Engineer: The target is a phospholipase D-like domain-containing protein: MADWLDDLFDEKQDAPEEQPKKDIKKDPEPENTIKVSHRMGHRNIARKVRSEQSLEAAIDWHFQEGDCFHCFSFGDVDSLTFFKMVLRQQHINYAFISTWCMAGEDVEDLRRWYKRGMIDRVDFFVGEIFRGSYPDVYNVTRKFVDEEKGRFVVFRNHAKVMAIKGARFDCLIESSANVNTNPRSENTVITVDSQLVDEYIKLFAGITPFNQNDYGAEPYMVE

The starting minibinder is: GKDKDSKDGKKKKRRKRMKRIIIRFIDKLEKRIEELEKELKKLKKAKDKDKKKIKNVAGEIRFLEGIAEEFKEELKKGNIEAAYEELKLYAQ

A model of the two together, with the target as the first chain:
């Protein structure tokens, strides 16, 4: 926690906050939780995680260059939750999202974060059936890309990768999950490595779609 | 009082405390933004400009402004409990 927030929860004028009654929401039975394994940077962490709050508790917020977090989840964490976790730490200068499919509410979340100034640009790389199978999400994504001056590519794509260049650090998020809600076991790796991120951005910048399904702005060029 | 009144009273006290904490969080965000704006001015006036640090400080300002706007909107909507849970994720 940043030291300028140290006394945020201090309260002298109120009656002491009573803890919630014994209905404390514990999750007594779920054996299905996200597990985090951190390699490189001197720590390996494996934990069971069930929710967004559990994910936040399982991953060390103080990312350092060279860190690598291996997260195994049991259908209780969405792929965009990992992106959101990174967004909570910093302003995102540029990101791309590569996925086979997306949910409309995830595009709307990204748009909301863009409008708040938290993300400057997001590019999208999606699978070839996306336009035909998900026409409403395709149209929403196209409108967002117009608004934020991003790039939208439809091609033979099954790669589930998010690349993030941020104000404090760059990271790559690789997952077995698409950007949607999925009640399945998934593996996600978060790698804090600026060189790796730059190589992925260069790779994806050079992707051209079949039949001119490359929409929007020019490819993002690594500075 | 009556069981209903006692339960409503405790709920109102917790919600009021949550609201005060959210307002205090917004205030701390705005004060931090002011500090960073001063730092940004100094960096932009430096003879040997550190372009990377200038970009990073500007990004931090936009990040904190985005958070402050989010919580101001949630206060306006009356979404106190949800905003408080989200605040805890930022402040951990």
């Amino acid at each position: 926690m940043a030291d300028w927030l140290d006394d945020l929860f201090d309260e002298k004028q109120d009656a002491p906050e009573e803890q919630p009654k014994k209905d404390i929401k514990k999750d007594p039975e779920p054996e299905n939780t996200i597990k985090v394994s951190h390699r490189m940077g001197h720590r390996n962490i494996a934990r069971k995680v069930r929710s967004e709050q559990s994910l936040e508790a399982a991953i060390d917020w103080h990312f350092q260059e060279g860190d690598c977090f291996h997260c195994f989840s049991f259908g209780d964490v969405d792929s965009l939750t990992f992106f959101k976790m990174v967004l909570r730490q910093q302003h995102i200068n540029y990101a791309f999202i590569s996925t086979w499919c997306m949910a409309g509410e995830d595009v709307e979340d990204l748009r909301r974060w863009y409008k708040r100034g938290m993300i400057d640009r997001v590019d999208f790389f999606v699978g070839e059936i996306f336009r035909g199978s998900y026409p409403d999400v395709y149209n929403v994504t196209r409108k967002f890309v117009d608004e934020e001056k991003g790039r939208f590519v439809v091609f033979r794509n099954h790669a589930k990768v998010m690349a993030i260049k941020g104000a404090r650090f760059d990271c790559l998020i690789e997952s077995s999950a698409n950007v949607n809600t999925n009640p399945r076991s998934e593996n996600t790796v978060i790698t804090v490595d600026s060189q790796l991120v730059d190589e992925y951005i260069k790779l994806f910048a050079g992707i051209t779609p079949f039949n001119q399904n490359d929409y929007g702005a020019e490819p993002y060029m690594v500075e | 009082g009556k069981d209903k009144d006692s339960k409503d009273g405790k709920k109102k006290k917790r919600r009021k405390r949550m609201k005060r904490i959210i307002i205090r969080f917004i205030d701390k965000l705005e004060k931090r933004i002011e500090e960073l704006e001063k730092e940004l001015k100094k960096l932009k006036k430096a003879k040997d400009k550190d372009k990377k640090k200038i970009k990073n400080v500007a990004g931090e300002i936009r990040f904190l402004e985005g958070i402050a706007e989010e919580f101001k909107e949630e206060l306006k909507k009356g979404n106190i409990e949800a905003a408080y849970e989200e605040l805890k994720l930022y402040a951990q």

Analyst: Every structure and change in binding here is a computed prediction, unconfirmed by measurement.

Engineer: The binder's Lys55, in helix 2, rests against the target's Asn93. Is K55R predicted to bind any differently?

Analyst: Yes, more strongly, so it becomes the parent. Arg55 keeps the positive charge but only grazes the target's Asn93 and Glu223, which hardly explains the gain.

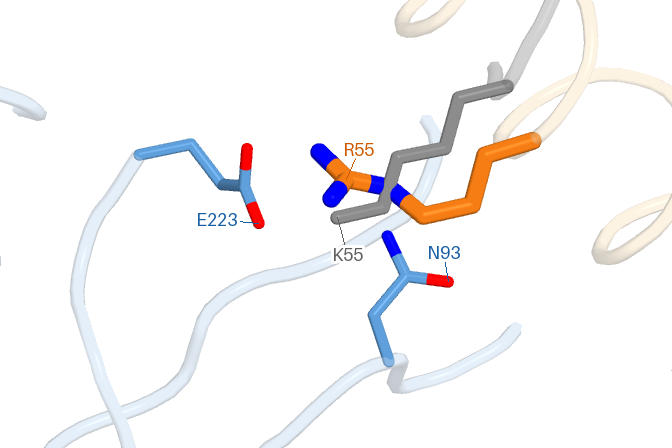
K55R near the target's Asn93 and Glu223, with the old side chain gray, the new one orange and target residues blue. The close-ups each come from a single predicted structure, whose polar contacts are dashed; only those that persist from model to model count as bonds in the text.

Engineer: Phe63, also in helix 2, lies against the target's Arg88, Gln89, Gln90, His91 and Met118. Is F63R an improvement or a regression?

Analyst: A predicted improvement, and it carries forward. Arg63 still touches Gln90, His91 and Met118, and hydrogen-bonds to Arg88's backbone. The binder's Glu60 gains a bond to His91's backbone, although its Arg62 and Gln92 each lose one. This site may suit a side chain that both packs and donates a hydrogen bond.

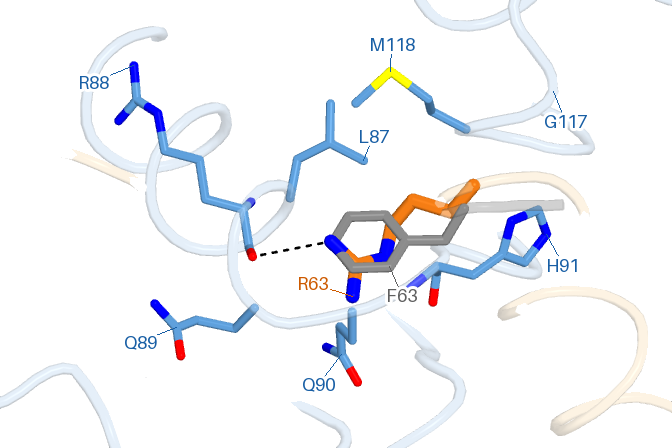
F63R beside the target's Arg88, Gln90, His91 and Met118.

Engineer: Besides that bond, Glu60 touches the target's Gln90 and Ala167. Sort E60M: stronger, weaker or unchanged?

Analyst: Much weaker in the prediction, with no reliable bound structure. Methionine has similar reach, so the loss of the charged, hydrogen-bonding carboxylate probably matters.

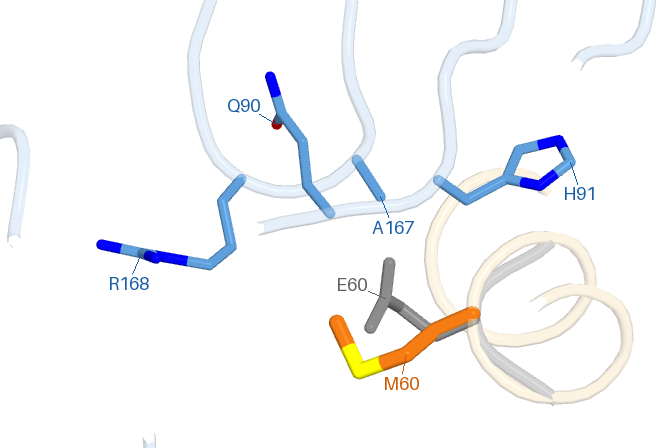
E60M laid onto the parent's pose, by the target's Gln90, His91, Ala167 and Arg168.

Engineer: Arg32, in helix 1, leans on the target's Trp4. Should R32K bind better or worse than the parent?

Analyst: Neither; it is predicted to be about the same, and the parent stays. Lys32 also leans on Trp4, so either long, basic side chain seems adequate.

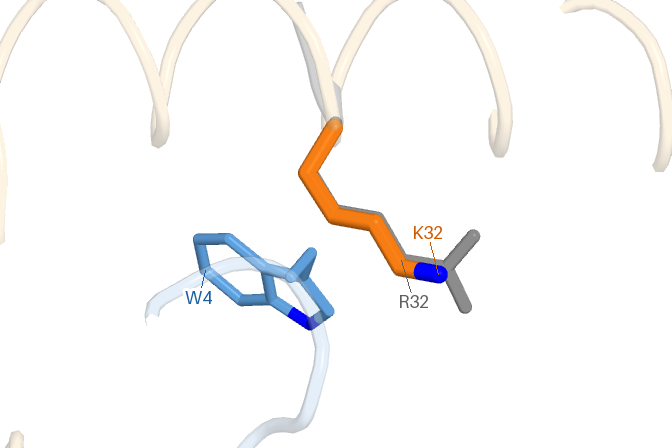
R32K next to the target's Trp4.

Engineer: Arg63 bonds to the backbone of the target's Arg88. Does R63Y bind more tightly or more loosely?

Analyst: Far more loosely, as modelled. Yet Tyr63 covers the patch and bonds to the backbones of the target's Leu87 and Arg88. Meanwhile, the binder's Asn56 and Glu60 lose their bonds to Asn93 and His91. Tyrosine may unsettle its neighbors; a backbone bond alone is evidently insufficient.

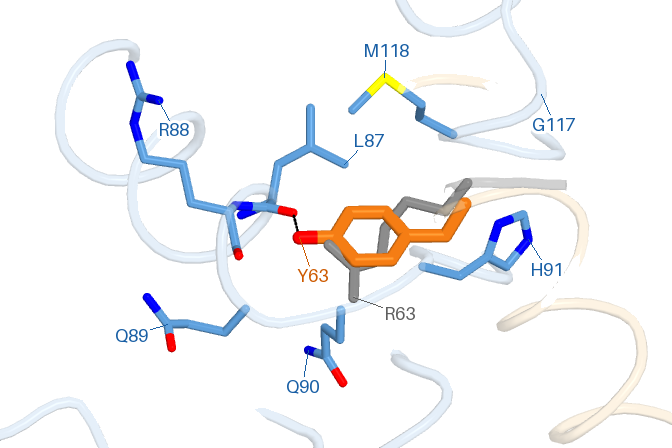
R63Y among the target's Leu87, Arg88, Gln90, His91 and Met118.

Engineer: Would E60G, removing the side chain that meets the target's Gln90, His91 and Ala167, change predicted binding?

Analyst: Yes, it weakens it greatly. Gly60 just brushes His91, and the binder's Arg63 and Leu64 lose the target's Met118 and Trp4, respectively. Again the carboxylate is missing, and glycine may also loosen the helix.

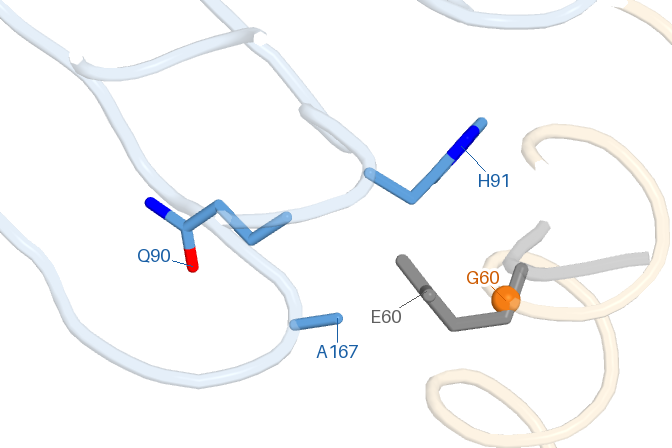
E60G near the target's Gln90, His91 and Ala167.

Engineer: Glu70, further along helix 2, forms salt bridges with the target's Arg112 and Arg116. Is E70R a step forward or back?

Analyst: A large predicted step back, with no dependable placement on the target. A positive charge facing two arginines probably turns attraction into repulsion.

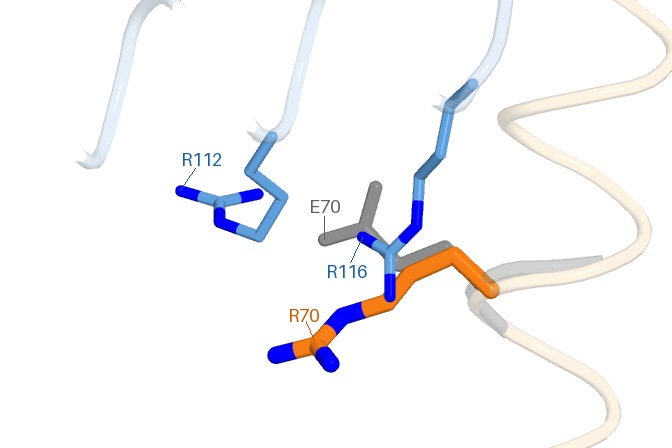
E70R laid onto the parent's pose, by the target's Arg112 and Arg116.

Engineer: The binder's Arg62 touches the target's Gly117 and pairs with its Asp120. Where does R62E fall: stronger, weaker or unchanged?

Analyst: Much weaker by prediction, and the binding position is uncertain. Glutamate cannot keep that salt bridge and would likely repel Asp120.

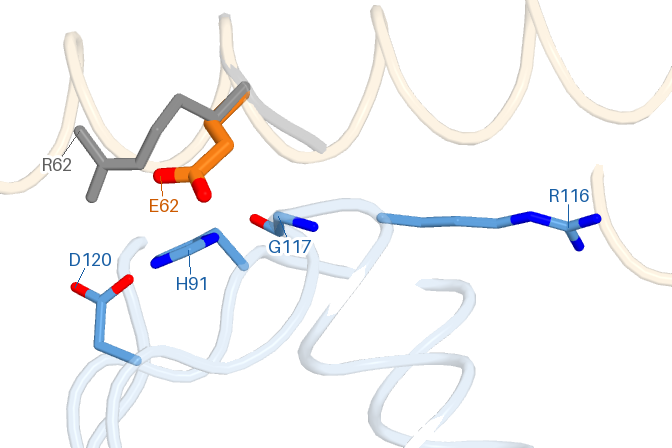
R62E laid onto the parent's pose, by the target's Gly117 and Asp120.

Engineer: G59L+R62T changes that same arginine along with Gly59, whose backbone bonds to the target's His91. Better or worse?

Analyst: The prediction is far worse, with no trustworthy complex. Leucine may crowd a close backbone approach, and threonine gives up the charge pair with the target's Asp120. This variant cannot separate the two effects.

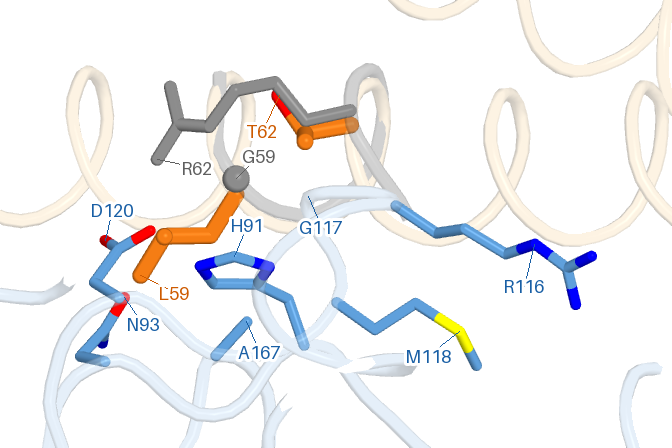
G59L+R62T laid onto the parent's pose, by the target's His91, Asn93, Gly117 and Asp120.

Engineer: Asn56, in helix 2, hydrogen-bonds to the target's Asn93 and the backbone of Ala167. Is N56L tighter or looser?

Analyst: Neither; it is expected to bind about as well, and Asn56 stays. Leu56 lies against the target's Arg168 instead, while the binder's Gly59 and Glu60 lose their bonds to His91. New packing may compensate, so these hydrogen bonds appear replaceable.

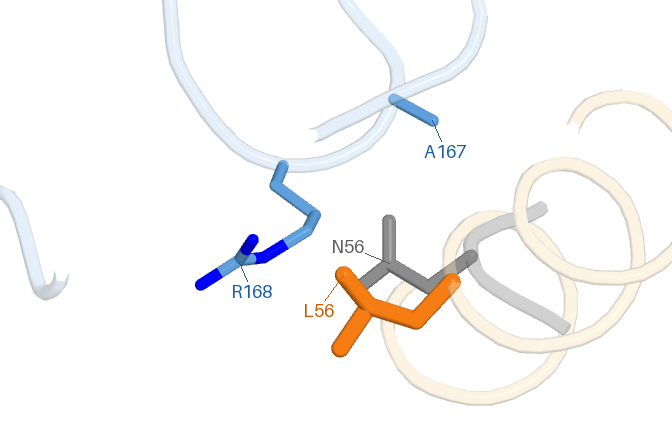
N56L by the target's Ala167 and Arg168, with the old binder laid onto the new pose.

Engineer: Arg55 skims the target's Asn93, and Ala91, in helix 3, touches its Phe9. Would R55F+A91L make a difference?

Analyst: Yes, predicted binding is much weaker. Phe55 sits on Asn93, and Leu91 reaches the target's Met1, Leu5, Leu8 and Phe9. However, the binder's Tyr84 loses Phe9 and its Leu87 loses Leu8. The larger leucine may displace existing packing, but either mutation could be responsible.

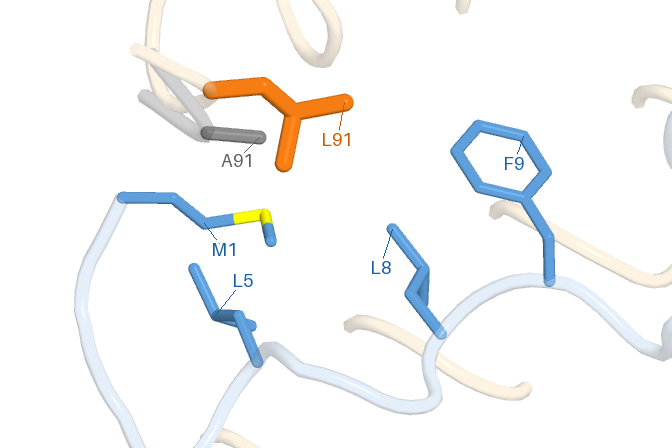
A91L among the target's Met1, Leu5, Leu8 and Phe9.

Engineer: R63I replaces the arginine that bonds to the target's Arg88 and contacts Gln90, His91 and Met118. Improvement or regression?

Analyst: A large computed regression. Ile63 touches the target's Leu87, Gln90, His91 and Met118, but its side chain cannot donate a hydrogen bond. The binder's Asn56 also loses its bonds. The short, branched shape may fit poorly here.

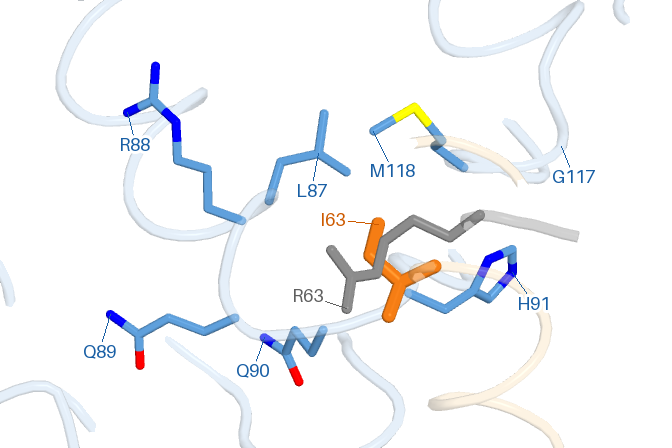
R63I beside the target's Leu87, Gln90, His91 and Met118.

Engineer: Take G59N alone, at the glycine bonded to the target's His91. Stronger, weaker or no change?

Analyst: Much weaker, according to the prediction, with no convincing bound arrangement. Together with the leucine variant, this suggests little room for a side chain, polar or not.

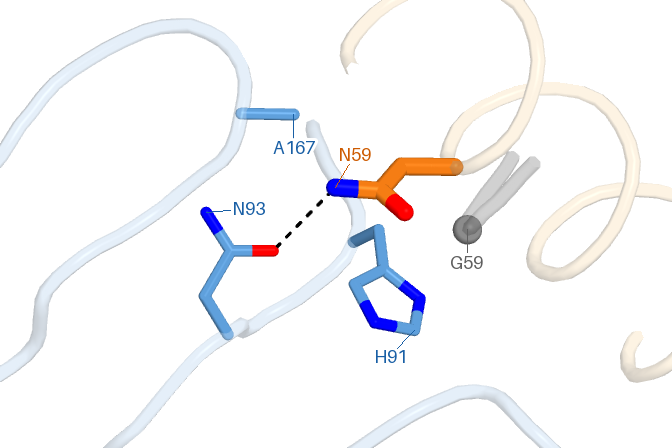
G59N near the target's His91, Asn93 and Ala167.

Engineer: Leu36 and Lys42, in helix 1, have no lasting contact with the target. Does L36Y+K42A fare better or worse?

Analyst: Better in predicted binding, and it becomes the parent. Neither new residue touches the target consistently, so contacts offer no explanation, and neither mutation can be credited alone.

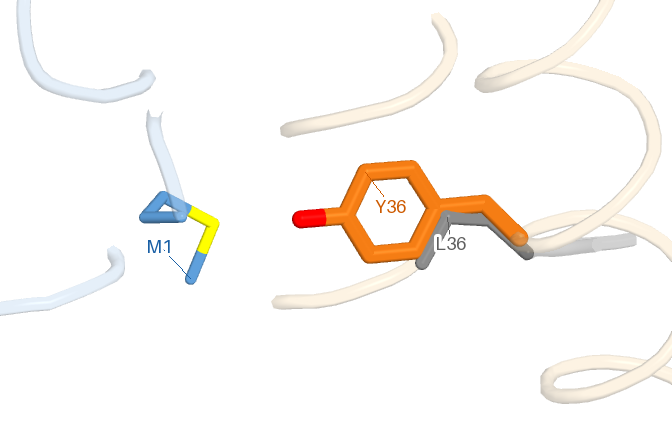
L36Y, shown with the target's Met1.

Engineer: Glu60 still meets the target's Gln90, His91 and Ala167, and Ala91 its Phe9. Is E60M+A91V tighter or looser than this parent?

Analyst: Far looser, as computed, with no settled binding position. E60M did that alone earlier, so this says little about valine.

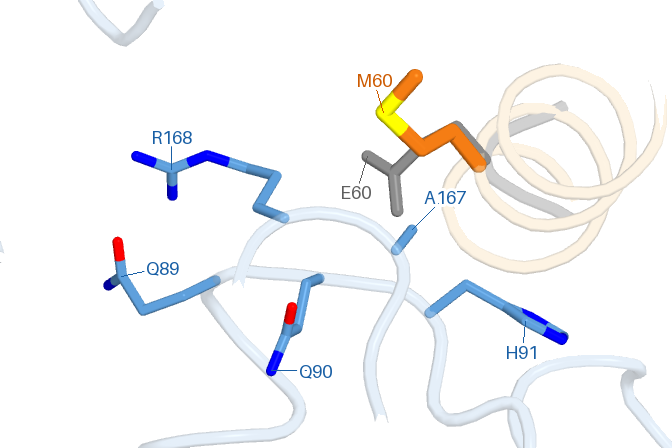
E60M laid onto the parent's pose, by the target's Gln90, His91, Ala167 and Arg168.

Engineer: Arg32 still rests on the target's Trp4. Does R32K alter binding in this background?

Analyst: No, essentially no change is predicted, and Arg32 stays. Lysine again keeps the Trp4 contact. The binder's Arg24 loses the target's Gln13 and Asp14 at no apparent cost.

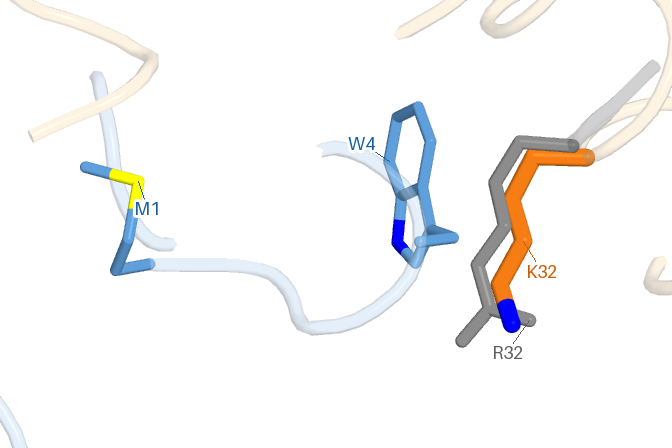
R32K by the target's Met1 and Trp4.

Engineer: And E60M alone on this parent, where Glu60 bonds to the target's His91: improvement or regression?

Analyst: A large predicted regression, again without a credible complex. The preference for glutamate seems to survive the helix 1 changes.

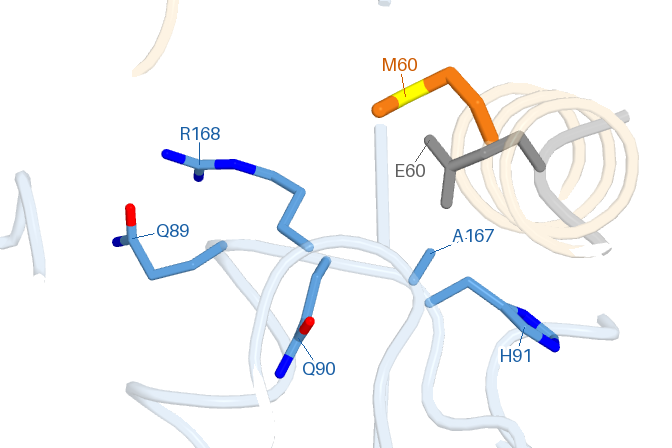
E60M near the target's Gln90, His91, Ala167 and Arg168.

Engineer: Arg63 retains its bond to the target's Arg88 and its contacts with Gln90, His91 and Met118. Which bin takes R63W: stronger, weaker or unchanged?

Analyst: Stronger in the prediction, so it is kept. Trp63 covers the target's Arg88 through His91 plus Met118, and bonds to the backbones of Leu87 and Gln90. The binder's Glu60 gains a salt bridge with the target's Arg168. Tryptophan may combine broad packing with a well-placed donor. Given tyrosine's result, geometry probably counts for more than aromatic character.

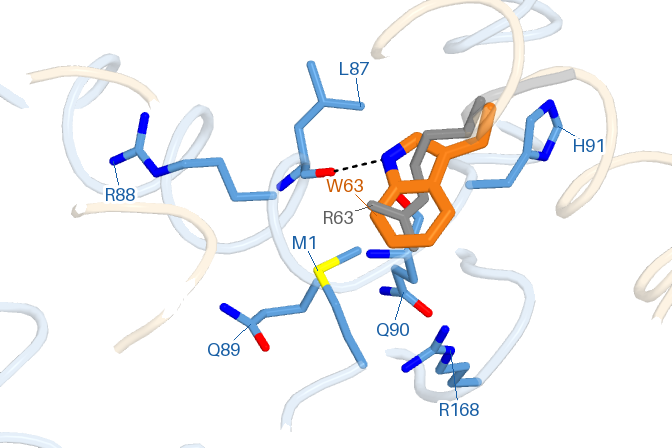
R63W among the target's Leu87, Arg88, Gln89, Gln90, His91 and Arg168.

Engineer: Which design is best overall?

Analyst: That last variant, carrying L36Y+K42A+K55R+F63W relative to the start. It is predicted to bind far better than the starting design, with a confidently modelled interface: GKDKDSKDGKKKKRRKRMKRIIIRFIDKLEKRIEEYEKELKALKKAKDKDKKKIRNVAGEIRWLEGIAEEFKEELKKGNIEAAYEELKLYAQ

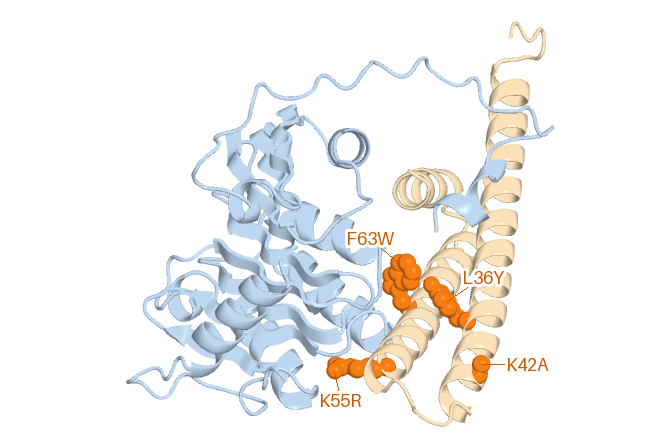
The final complex, with the target pale blue, the binder pale orange and side chains that differ from the start as orange spheres.

Engineer: What does this target want from a binder?

Analyst: The predictions favor a helix 2 fitted closely to the loop around the target's His91. On the binder, that means glycine at 59, glutamate at 60, and tryptophan at 63, with arginine the runner-up there. They also favor complementary charges: binder Arg62 facing the target's Asp120, and binder Glu70 facing its Arg116.

The target's Trp4, Leu5, Leu8 and Phe9 provide a hydrophobic patch, covered by binder residues including Ile21, Phe25, Leu29, Leu64, Tyr84, Leu87 and Ala91, though most were never varied. Binder position 32 accepts arginine or lysine, and 56 asparagine or leucine. Arg55 and the Tyr36 and Ala42 pair are favored for unclear reasons.

The predictions argue against reversing the charges at 62 or 70, removing the carboxylate at 60, enlarging 59, or placing tyrosine or isoleucine at 63. They also disfavor Phe55 combined with Leu91, even though both residues gain contacts.